The target is a small ubiquitin-related modifier (SUMO) from Coccomyxa, a member of a protein family that cells attach to other proteins to regulate them. The site is made mostly of loops, with a short helical stretch and many acidic side chains. The binder is an antibody Fv.

Target sequence: MADEEATQAPQQDVKPEIKQDVQHLTLTVVHQDGSRVPFRVKRTTLFDKLFKAYCQKKSLDQNTLVFMGSDGQRLNAHQTPAEFDMEDGDTIEVQTHAIGGRC

Starting design: VH: EVQLVESGGGLVQPGGSLRLSCAASGYSISDYPLHWVRQAPGKGLEWVGMINVAIDRTRFNPNFKDRFTISADTSKNTAYLQMNSLRAEDTAVYYCATRSGSHPFLAYWGQGTLVTVSS VL: DIQMTQSPSSLSASVGDRVTITCKSSQSLANDNGSRNFLAWYQQKPGKAPKLLIYWATNLESGVPSRFSGSGSGTDFTLTISSLQPEDFATYYCQQGLSKVITFGQGTKVEIK

Backbone model:
């Protein structure tokens, strides 16, 4: 019974098949616990799509997370990898907000 | 206020080398990528390359990557363009430029430094 | 790389004229939902550094007069000066910021008639 985790990778939404006429890159989401989840996206993909795929895979609420570029700059859902000049192999760091925000 | 000041331009013979400096003030060069853009006399703008100090990344226009390198010294808040194997067609005004915090386009420019490559 | 082609290469106009400059890219500059286009416009006067006018194709940079406007999407973009002023005689460049290699249009020189 192998492969259920592999079939849950967001390959269909975030990993389109590689085409020579589009700019695809692999971005790896790294949690402070050391876990790493790779996503295949275009430079023009909205981060919203990537954040939703990550949260679905981890069963997390997106509102409890902060996503940051490798330079510590916060990434917002309406932005794209191109705006941050991201390249293949770049990482996105994710951290949990302090518990008990505006509940 | 963000300010960028280029220096180090001058006359150099073909095959020679020259290092340009871009001294920044009003922000840290670790905050945003710093770009070099050149303009040959009477011609348009040509992007040379950039350095992102925060993630230790350089990127070049393919026309230059074998002859030019970009570095930075954060303690002096200064970026450098090292130009080697210079040719007559490298004669240009060289600008450094950087983005604003709100968008990735080049909001701040230095006044440029002239490099003349002539025998 | 993405080629940027401006039209016209030069034009002559009088103070008060409406001026239109076009820029065409070899590839779409839009993000996936079309909400942003990776296109900027710059003004350059002789002996001076370029000055950013328009970012994201339509957004006016702070301190730029409202007579300047940008429009278009995808591959076709326009810079408009609604009523040309004496200080607007300059060369104008478009620039794409989508690809890893930044490229500029060849420039459009606006001269006094």
């Amino acid at each position: 019974m192998a492969d259920e985790e592999a079939t849950q990778a967001p390959q269909q939404d975030v990993k389109p098949e590689i085409k020579q006429d589009v700019q695809h890159l692999t971005l790896t989401v790294v949690h402070q616990d050391g876990s790493r989840v790779p996503f295949r996206v275009k430079r023009t993909t909205l981060f919203d799509k990537l954040f939703k795929a990550y949260c679905q895979k981890k069963s997390l609420d997106q509102n409890t997370l902060v996503f940051m570029g490798s330079d510590g700059q916060r990434l917002n859902a309406h932005q794209t990898p191109a705006e941050f000049d991201m390249e293949d192999g770049d990482t996105i760091e994710v951290q949990t907000h302090a518990i008990g925000g505006r509940c | 206020e963000v300010q960028l000041v280029e220096s180090g331009g001058g006359l150099v013979q073909p095959g020679g080398s020259l290092r340009l400096s871009c001294a920044a003030s009003g922000y840290s060069i670790s905050d945003y990528p710093l770009h070099w853009v050149r303009q040959a006399p009477g011609k348009g703008l040509e992007w040379v390359g950039m350095i992102n100090v925060a993630i230790d990344r350089t990127r070049f226009n393919p026309n230059f990557k074998d002859r030019f390198t970009i570095s930075a010294d954060t303690s002096k808040n200064t970026a450098y363009l090292q130009m080697n194997s210079l040719r007559a067609e490298d004669t240009a005004v060289y600008y450094c430029a950087t983005r604003s915090g709100s968008h990735p386009f080049l909001a701040y420019w230095g006044q440029g430094t002239l490099v003349t490559v002539s025998s | 790389d993405i080629q940027m082609t401006q039209s016209p290469s030069s034009l002559s106009a009088s103070v008060g004229d409406r001026v239109t400059i076009t820029c065409k890219s070899s590839q779409s500059l839009a993000n996936d939902n079309g909400s942003r286009n990776f296109l900027a416009w710059y003004q350059q006067k002789p002996g001076k550094a370029p000055k950013l006018l328009i970012y994201w194709a339509t957004n006016l940079e702070s301190g730029v007069p409202s007579r300047f406007s940008g429009s278009g999407s995808g591959t076709d973009f326009t810079l408009t000066i609604s009523s040309l002023q004496p200080e607007d005689f300059a060369t104008y460049y478009c620039q794409q910021g989508l690809s890893k290699v930044i490229t500029f249009g060849q420039g459009t020189k606006v001269e006094i008639k």

All structures and outcomes here are computed predictions, assessed at the interface, and none is measured. Numbering runs sequentially along each chain, without an antibody numbering scheme. Binder residues always carry VH or VL, and unlabelled residues belong to the target.

At the start, VH R57 forms salt bridges with E87 and D90, and VH R59 with D85 and E87. VH M50 rests against D85, and VH I55 against S70 and D71. VL F38 and VL W56 cover the helical A82 and E83, while VL N31, VL D32 and VL L98 gather around the loop from R43 to T45. This is our first working design, the one each mutant is built from and compared with until a better one replaces it.

The mutant VL N31->R + VL F38->A is predicted to be a far worse binder than the working design. VL N31 lay against T44 and VL F38 against A82, but now the complex cannot be placed reliably. Alanine removes a broad ring and arginine adds bulk and charge, so either could be responsible.

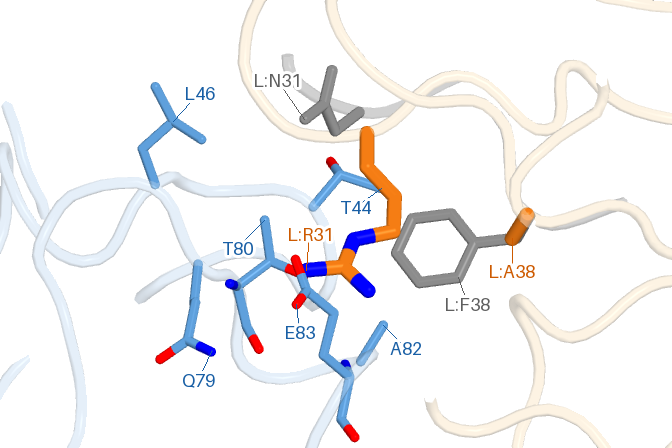
VL N31->R + VL F38->A laid onto the earlier pose near T44, A82 and E83, with old side chains gray, new ones orange and target residues blue. The close-ups each come from a single predicted structure, whose polar contacts are dashed; some don't hold up in repeat predictions, and the text doesn't count them.

One would expect VH Y32->F + VL N59->S to bind more tightly than the working design. Neither position keeps in touch with the target, before or after. Elsewhere, VL D32 gains a salt bridge with K42, though the contacts do not reveal how the replacements bring this about. This mutant becomes the working design.

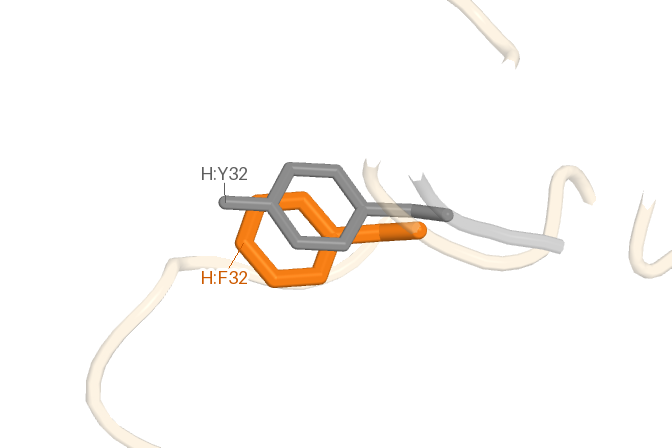
VH Y32->F, with no target residue near enough to draw.

For VH N52->L + VL D32->R + VL L98->I, the computed consequence is a loss of binding. The pose changes, and VH L52 meets G72 where the asparagine grazed D85. VL R32 gives up the aspartate's salt bridge to K42 and hydrogen bonds to T44 and T45, while VL I98 loses R43 and T44. Reversing a charge beside K42 is a plausible cause.

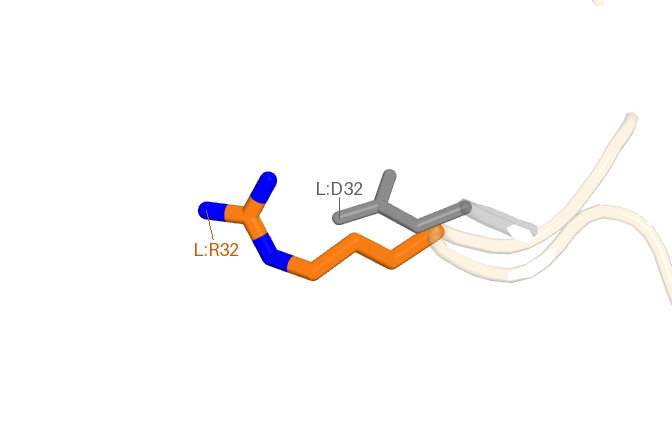
VL D32->R, with the old binder laid onto the new pose and no target residue within drawing range.

VL D32->Y + VL W56->H + VL K100->Q is likely, by prediction, a much poorer binder. No dependable pose emerges. Tyrosine cannot reproduce the salt bridge from VL D32 to K42, and histidine offers less surface than the tryptophan that covered E83. VL K100 only brushed R43 and E87, making its replacement a less obvious suspect.

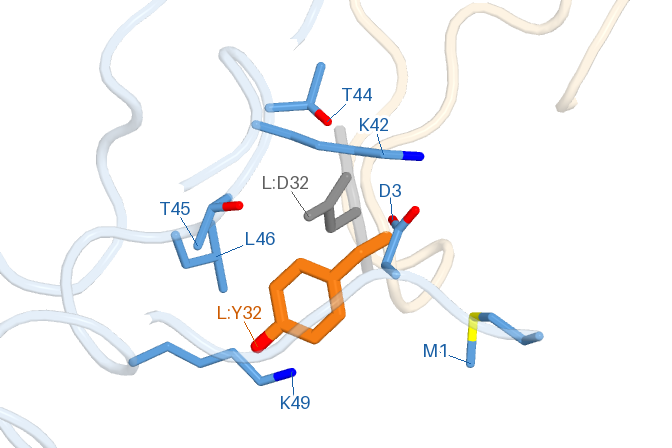
VL D32->Y beside K42, T44, T45 and L46.

The model estimates that VL F38->Q + VL L98->H + VL K100->S greatly diminishes binding. The pose shifts, and VL Q38 lies against T44 instead of A82 and E83. VL H98 keeps its backbone bond to R43, adds a hydrogen bond to T44 and reaches Q23, while VL S100 bonds to the V22 backbone. However, the salt bridges from VH R59 to E87 and VL D32 to K42 disappear. New contacts apparently cannot repay the disruption of established ones.

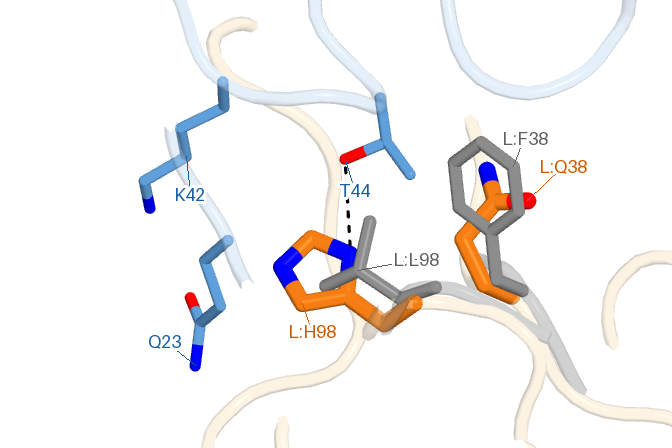
VL L98->H + VL F38->Q near Q23, K42 and T44, with the old binder laid onto the new pose.

Against this target, VL N33->L + VL W56->H + VL S99->W is predicted to be a worse binder. VL L33 still touches L46, and VL W99 reaches V22 and Q23 where serine skimmed R43. But VL H56 leaves E83, and VL F38 slips off A82, suggesting that aromatic cover on the helix matters more than the added contact.

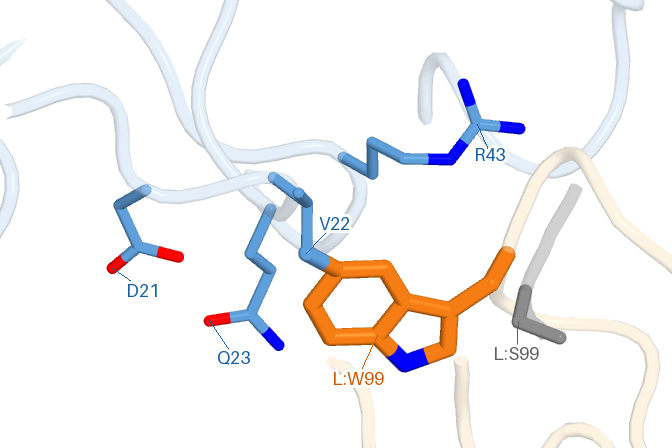
VL S99->W beside D21, V22, Q23 and R43.

We would expect VH R57->K + VL F38->V to bind far more weakly than the working design. The arginine bridged E87 and D90 and bonded to the D85 backbone, while the phenylalanine covered A82 and E83. With lysine and the smaller valine, no trustworthy pose is found, so individual losses cannot be traced.

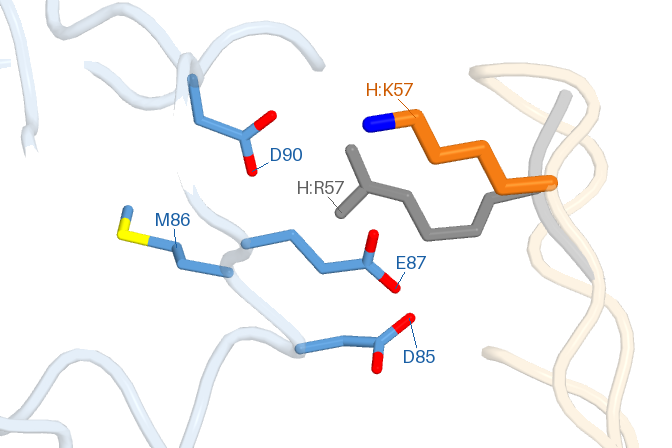
VH R57->K laid onto the earlier pose near D85, E87 and D90.

The predicted result of VH R57->K + VH R59->H is a loss of binding. VH K57 retains only the bridge to D90, and VH H59 merely grazes E87, giving up the bridges to D85 and E87. Arginine's broad, charged tip probably suits these clustered carboxylates better. The milder loss here also suggests that VL F38->V contributed to the previous mutant's collapse.

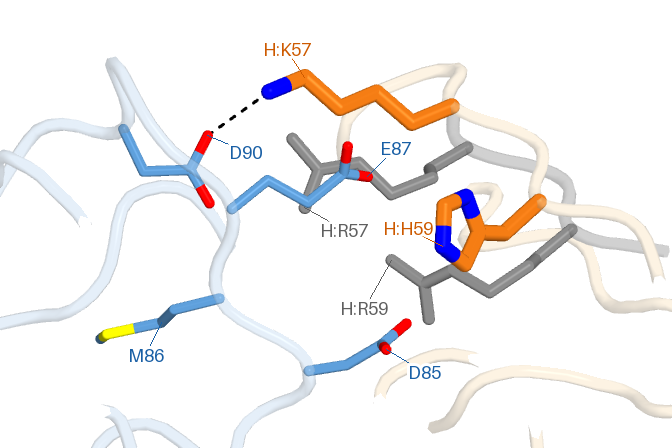
VH R57->K + VH R59->H facing D85, M86, E87 and D90.

VH I55->K + VL N33->H is modelled as on par with the working design. The lysine trades contact with S70 and D71 for a bridge to D90 and hydrogen bonds to the F84 and D85 backbone, while VL H33 stays against L46. The new polar bonds may only repay the lost packing and the cost of shedding water. As with any tie, the working design stays.

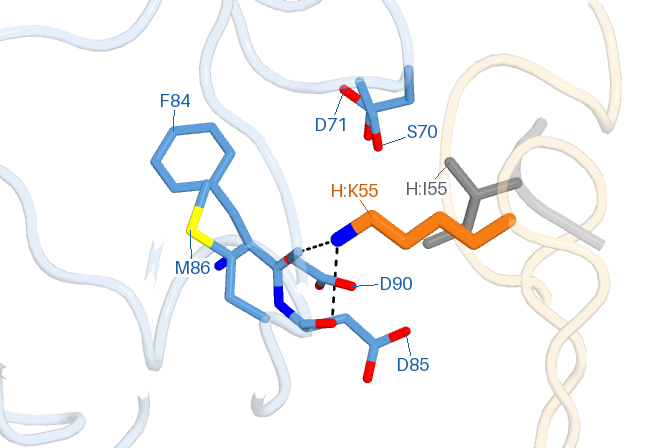
VH I55->K among S70, D71, F84, D85 and D90.

The model estimates that VH D31->S + VL N33->D boosts binding. VH S31 bonds through its backbone to Q73, which the aspartate only brushed, and VL D33 keeps the contact with L46. Removing a negative charge near an acidic surface may help, but neither replacement is tested alone. Both enter the working design.

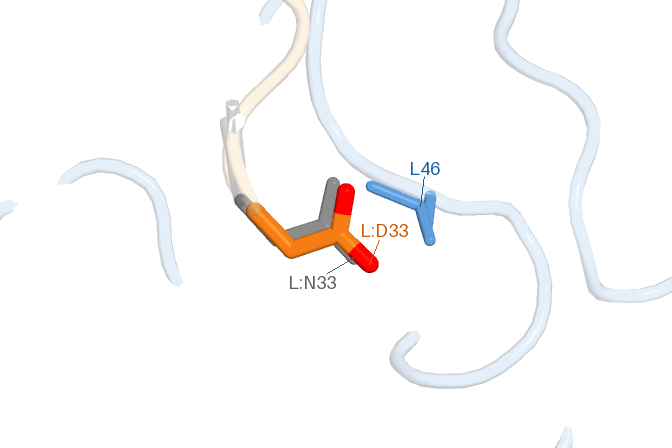
VL N33->D beside L46.

VH V53->P + VH G101->P is predicted to be about as good a binder as the working design. Neither position engages the target in either form. Proline restricts the backbone and VH N52 gains a hydrogen bond to D71, but no net benefit appears.

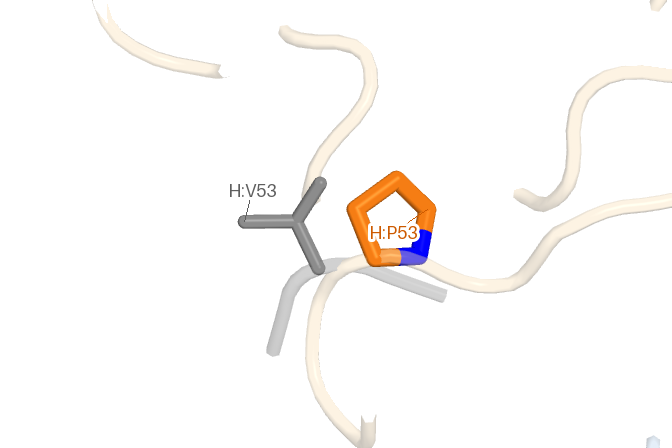
VH V53->P, with no target residue close enough to show.

One would expect VH R99->N + VL F38->L + VL L98->T to bind much more weakly. The original residues bonded to the E83 backbone, covered A82 and E83, and held R43 and T44, respectively. The mutant has no reliable pose. Blame is hard to divide, but even a sizeable hydrophobic leucine may be no substitute for the flat ring of VL F38.

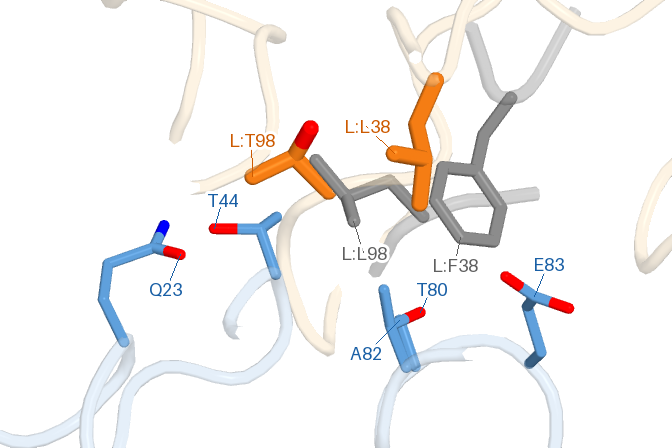
VL L98->T + VL F38->L near Q23, T44, T80, A82 and E83.

For VH S31->D + VL N31->I, the computed effect on binding is essentially none. Restoring the aspartate loses the bond to Q73. Meanwhile, VL I31 adds T80 to the asparagine's contact with L46, and VL R36 gains a bond to the H78 backbone. A loss and a gain may be cancelling.

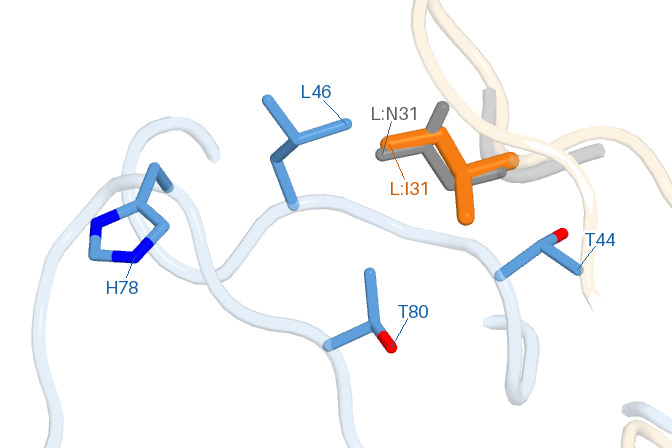
VL N31->I among T44, L46, H78 and T80.

VH N52->K + VL N31->T + VL S35->K is, by prediction, likely a better binder. Where asparagine only grazed D71, VH K52 forms a salt bridge with it and bonds to the F84 backbone. VL T31 exchanges L46 for T80, VL R36 again reaches the H78 backbone, and VL position 35 remains out of contact. A long, positive side chain meeting an acid is the most natural explanation, though it is not isolated. All three replacements join the working design.

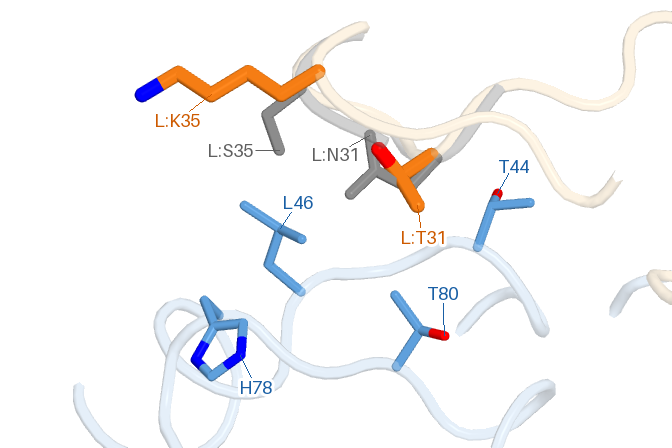
VL N31->T + VL S35->K, shown with T44, L46, H78 and T80.

The model estimates that VH H103->Y + VH L106->F leaves binding about unchanged. Neither the old nor the new side chains hold the target. Around them, VH R99 gains a bridge to D85 and VH S102 a bond to Q79, while VH P104 leaves E83, apparently an even exchange.

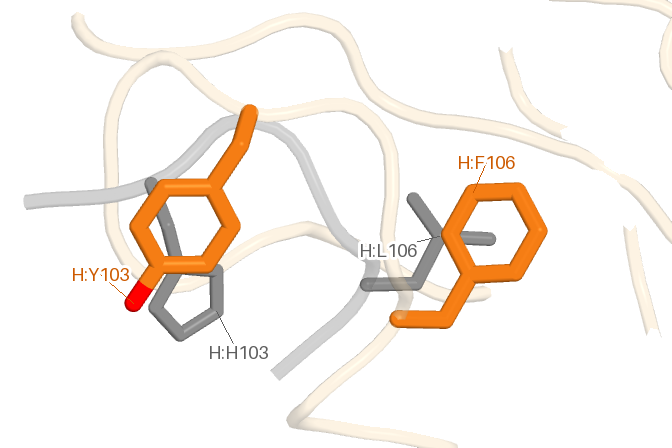
VH H103->Y + VH L106->F, with no target residue near enough to draw.

VH S100->D + VH S102->L is predicted to bind about as well as the working design. These positions in the third VH binding loop make no lasting contact before or after, so the added charge and hydrophobic surface presumably find no partner.

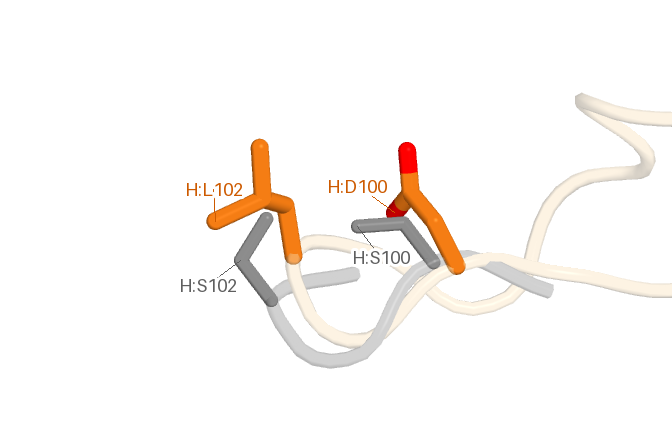
VH S100->D + VH S102->L, with no target residue within drawing range.

We would expect VH V53->P + VL G97->V + VL V101->P to bind about as tightly as the working design. None of these positions grips the target in either form. VL K100 takes over from VH R59 both a bridge to D85 and an unfavorable closeness to the positive R43, which may explain the tie.

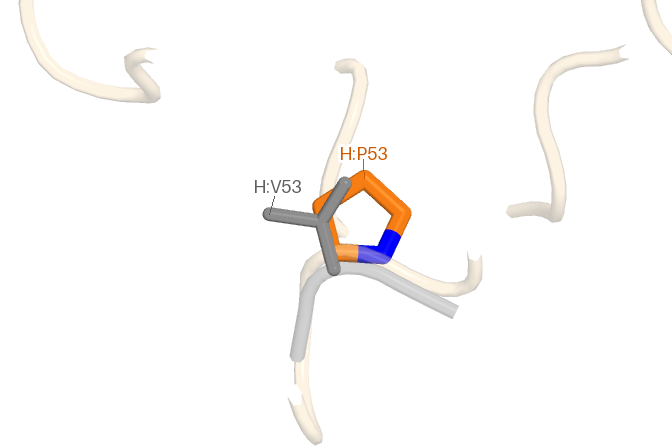
VH V53->P, with no target residue close enough to be drawn.

The best design overall therefore carries VH D31->S + VH Y32->F + VH N52->K + VL N31->T + VL N33->D + VL S35->K + VL N59->S. It is predicted to bind far better than the start, and its interface is modelled with confidence.

Final design: VH: EVQLVESGGGLVQPGGSLRLSCAASGYSISSFPLHWVRQAPGKGLEWVGMIKVAIDRTRFNPNFKDRFTISADTSKNTAYLQMNSLRAEDTAVYYCATRSGSHPFLAYWGQGTLVTVSS VL: DIQMTQSPSSLSASVGDRVTITCKSSQSLATDDGKRNFLAWYQQKPGKAPKLLIYWATSLESGVPSRFSGSGSGTDFTLTISSLQPEDFATYYCQQGLSKVITFGQGTKVEIK

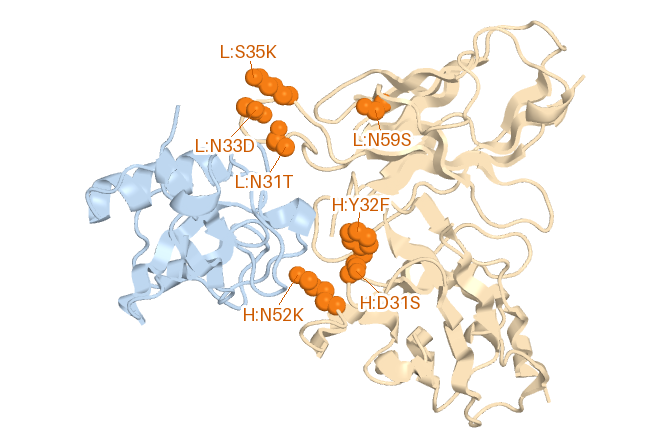
The whole final complex, with the target pale blue, the binder pale orange and side chains that differ from the start as orange spheres.

The predictions favor long, positive side chains facing the target's acidic patch: arginines at VH 57 and VH 59 for D85, E87 and D90, and lysine at VH 52 for D71. On the helix they favor aromatic cover, with VL F38 over A82 and E83 and VL W56 over E83, joined by a salt bridge from VL R36. At the loop around T44, they favor a short acid at VL 32 to pair with K42 and bond to the threonine, with VL L98 alongside. VL 31, VL 33 and VH 55 appear more tolerant, and most replacements away from the interface change little.

The changes to avoid are shrinking those aromatic side chains, weakening the arginines, putting a bulky or positive residue at VL 32, and adding contacts that pull the pose off its anchors. Every mutant that replaces VL F38 is predicted to be far worse. Because replacements always come in groups, however, each preference remains an inference from the pattern across mutants.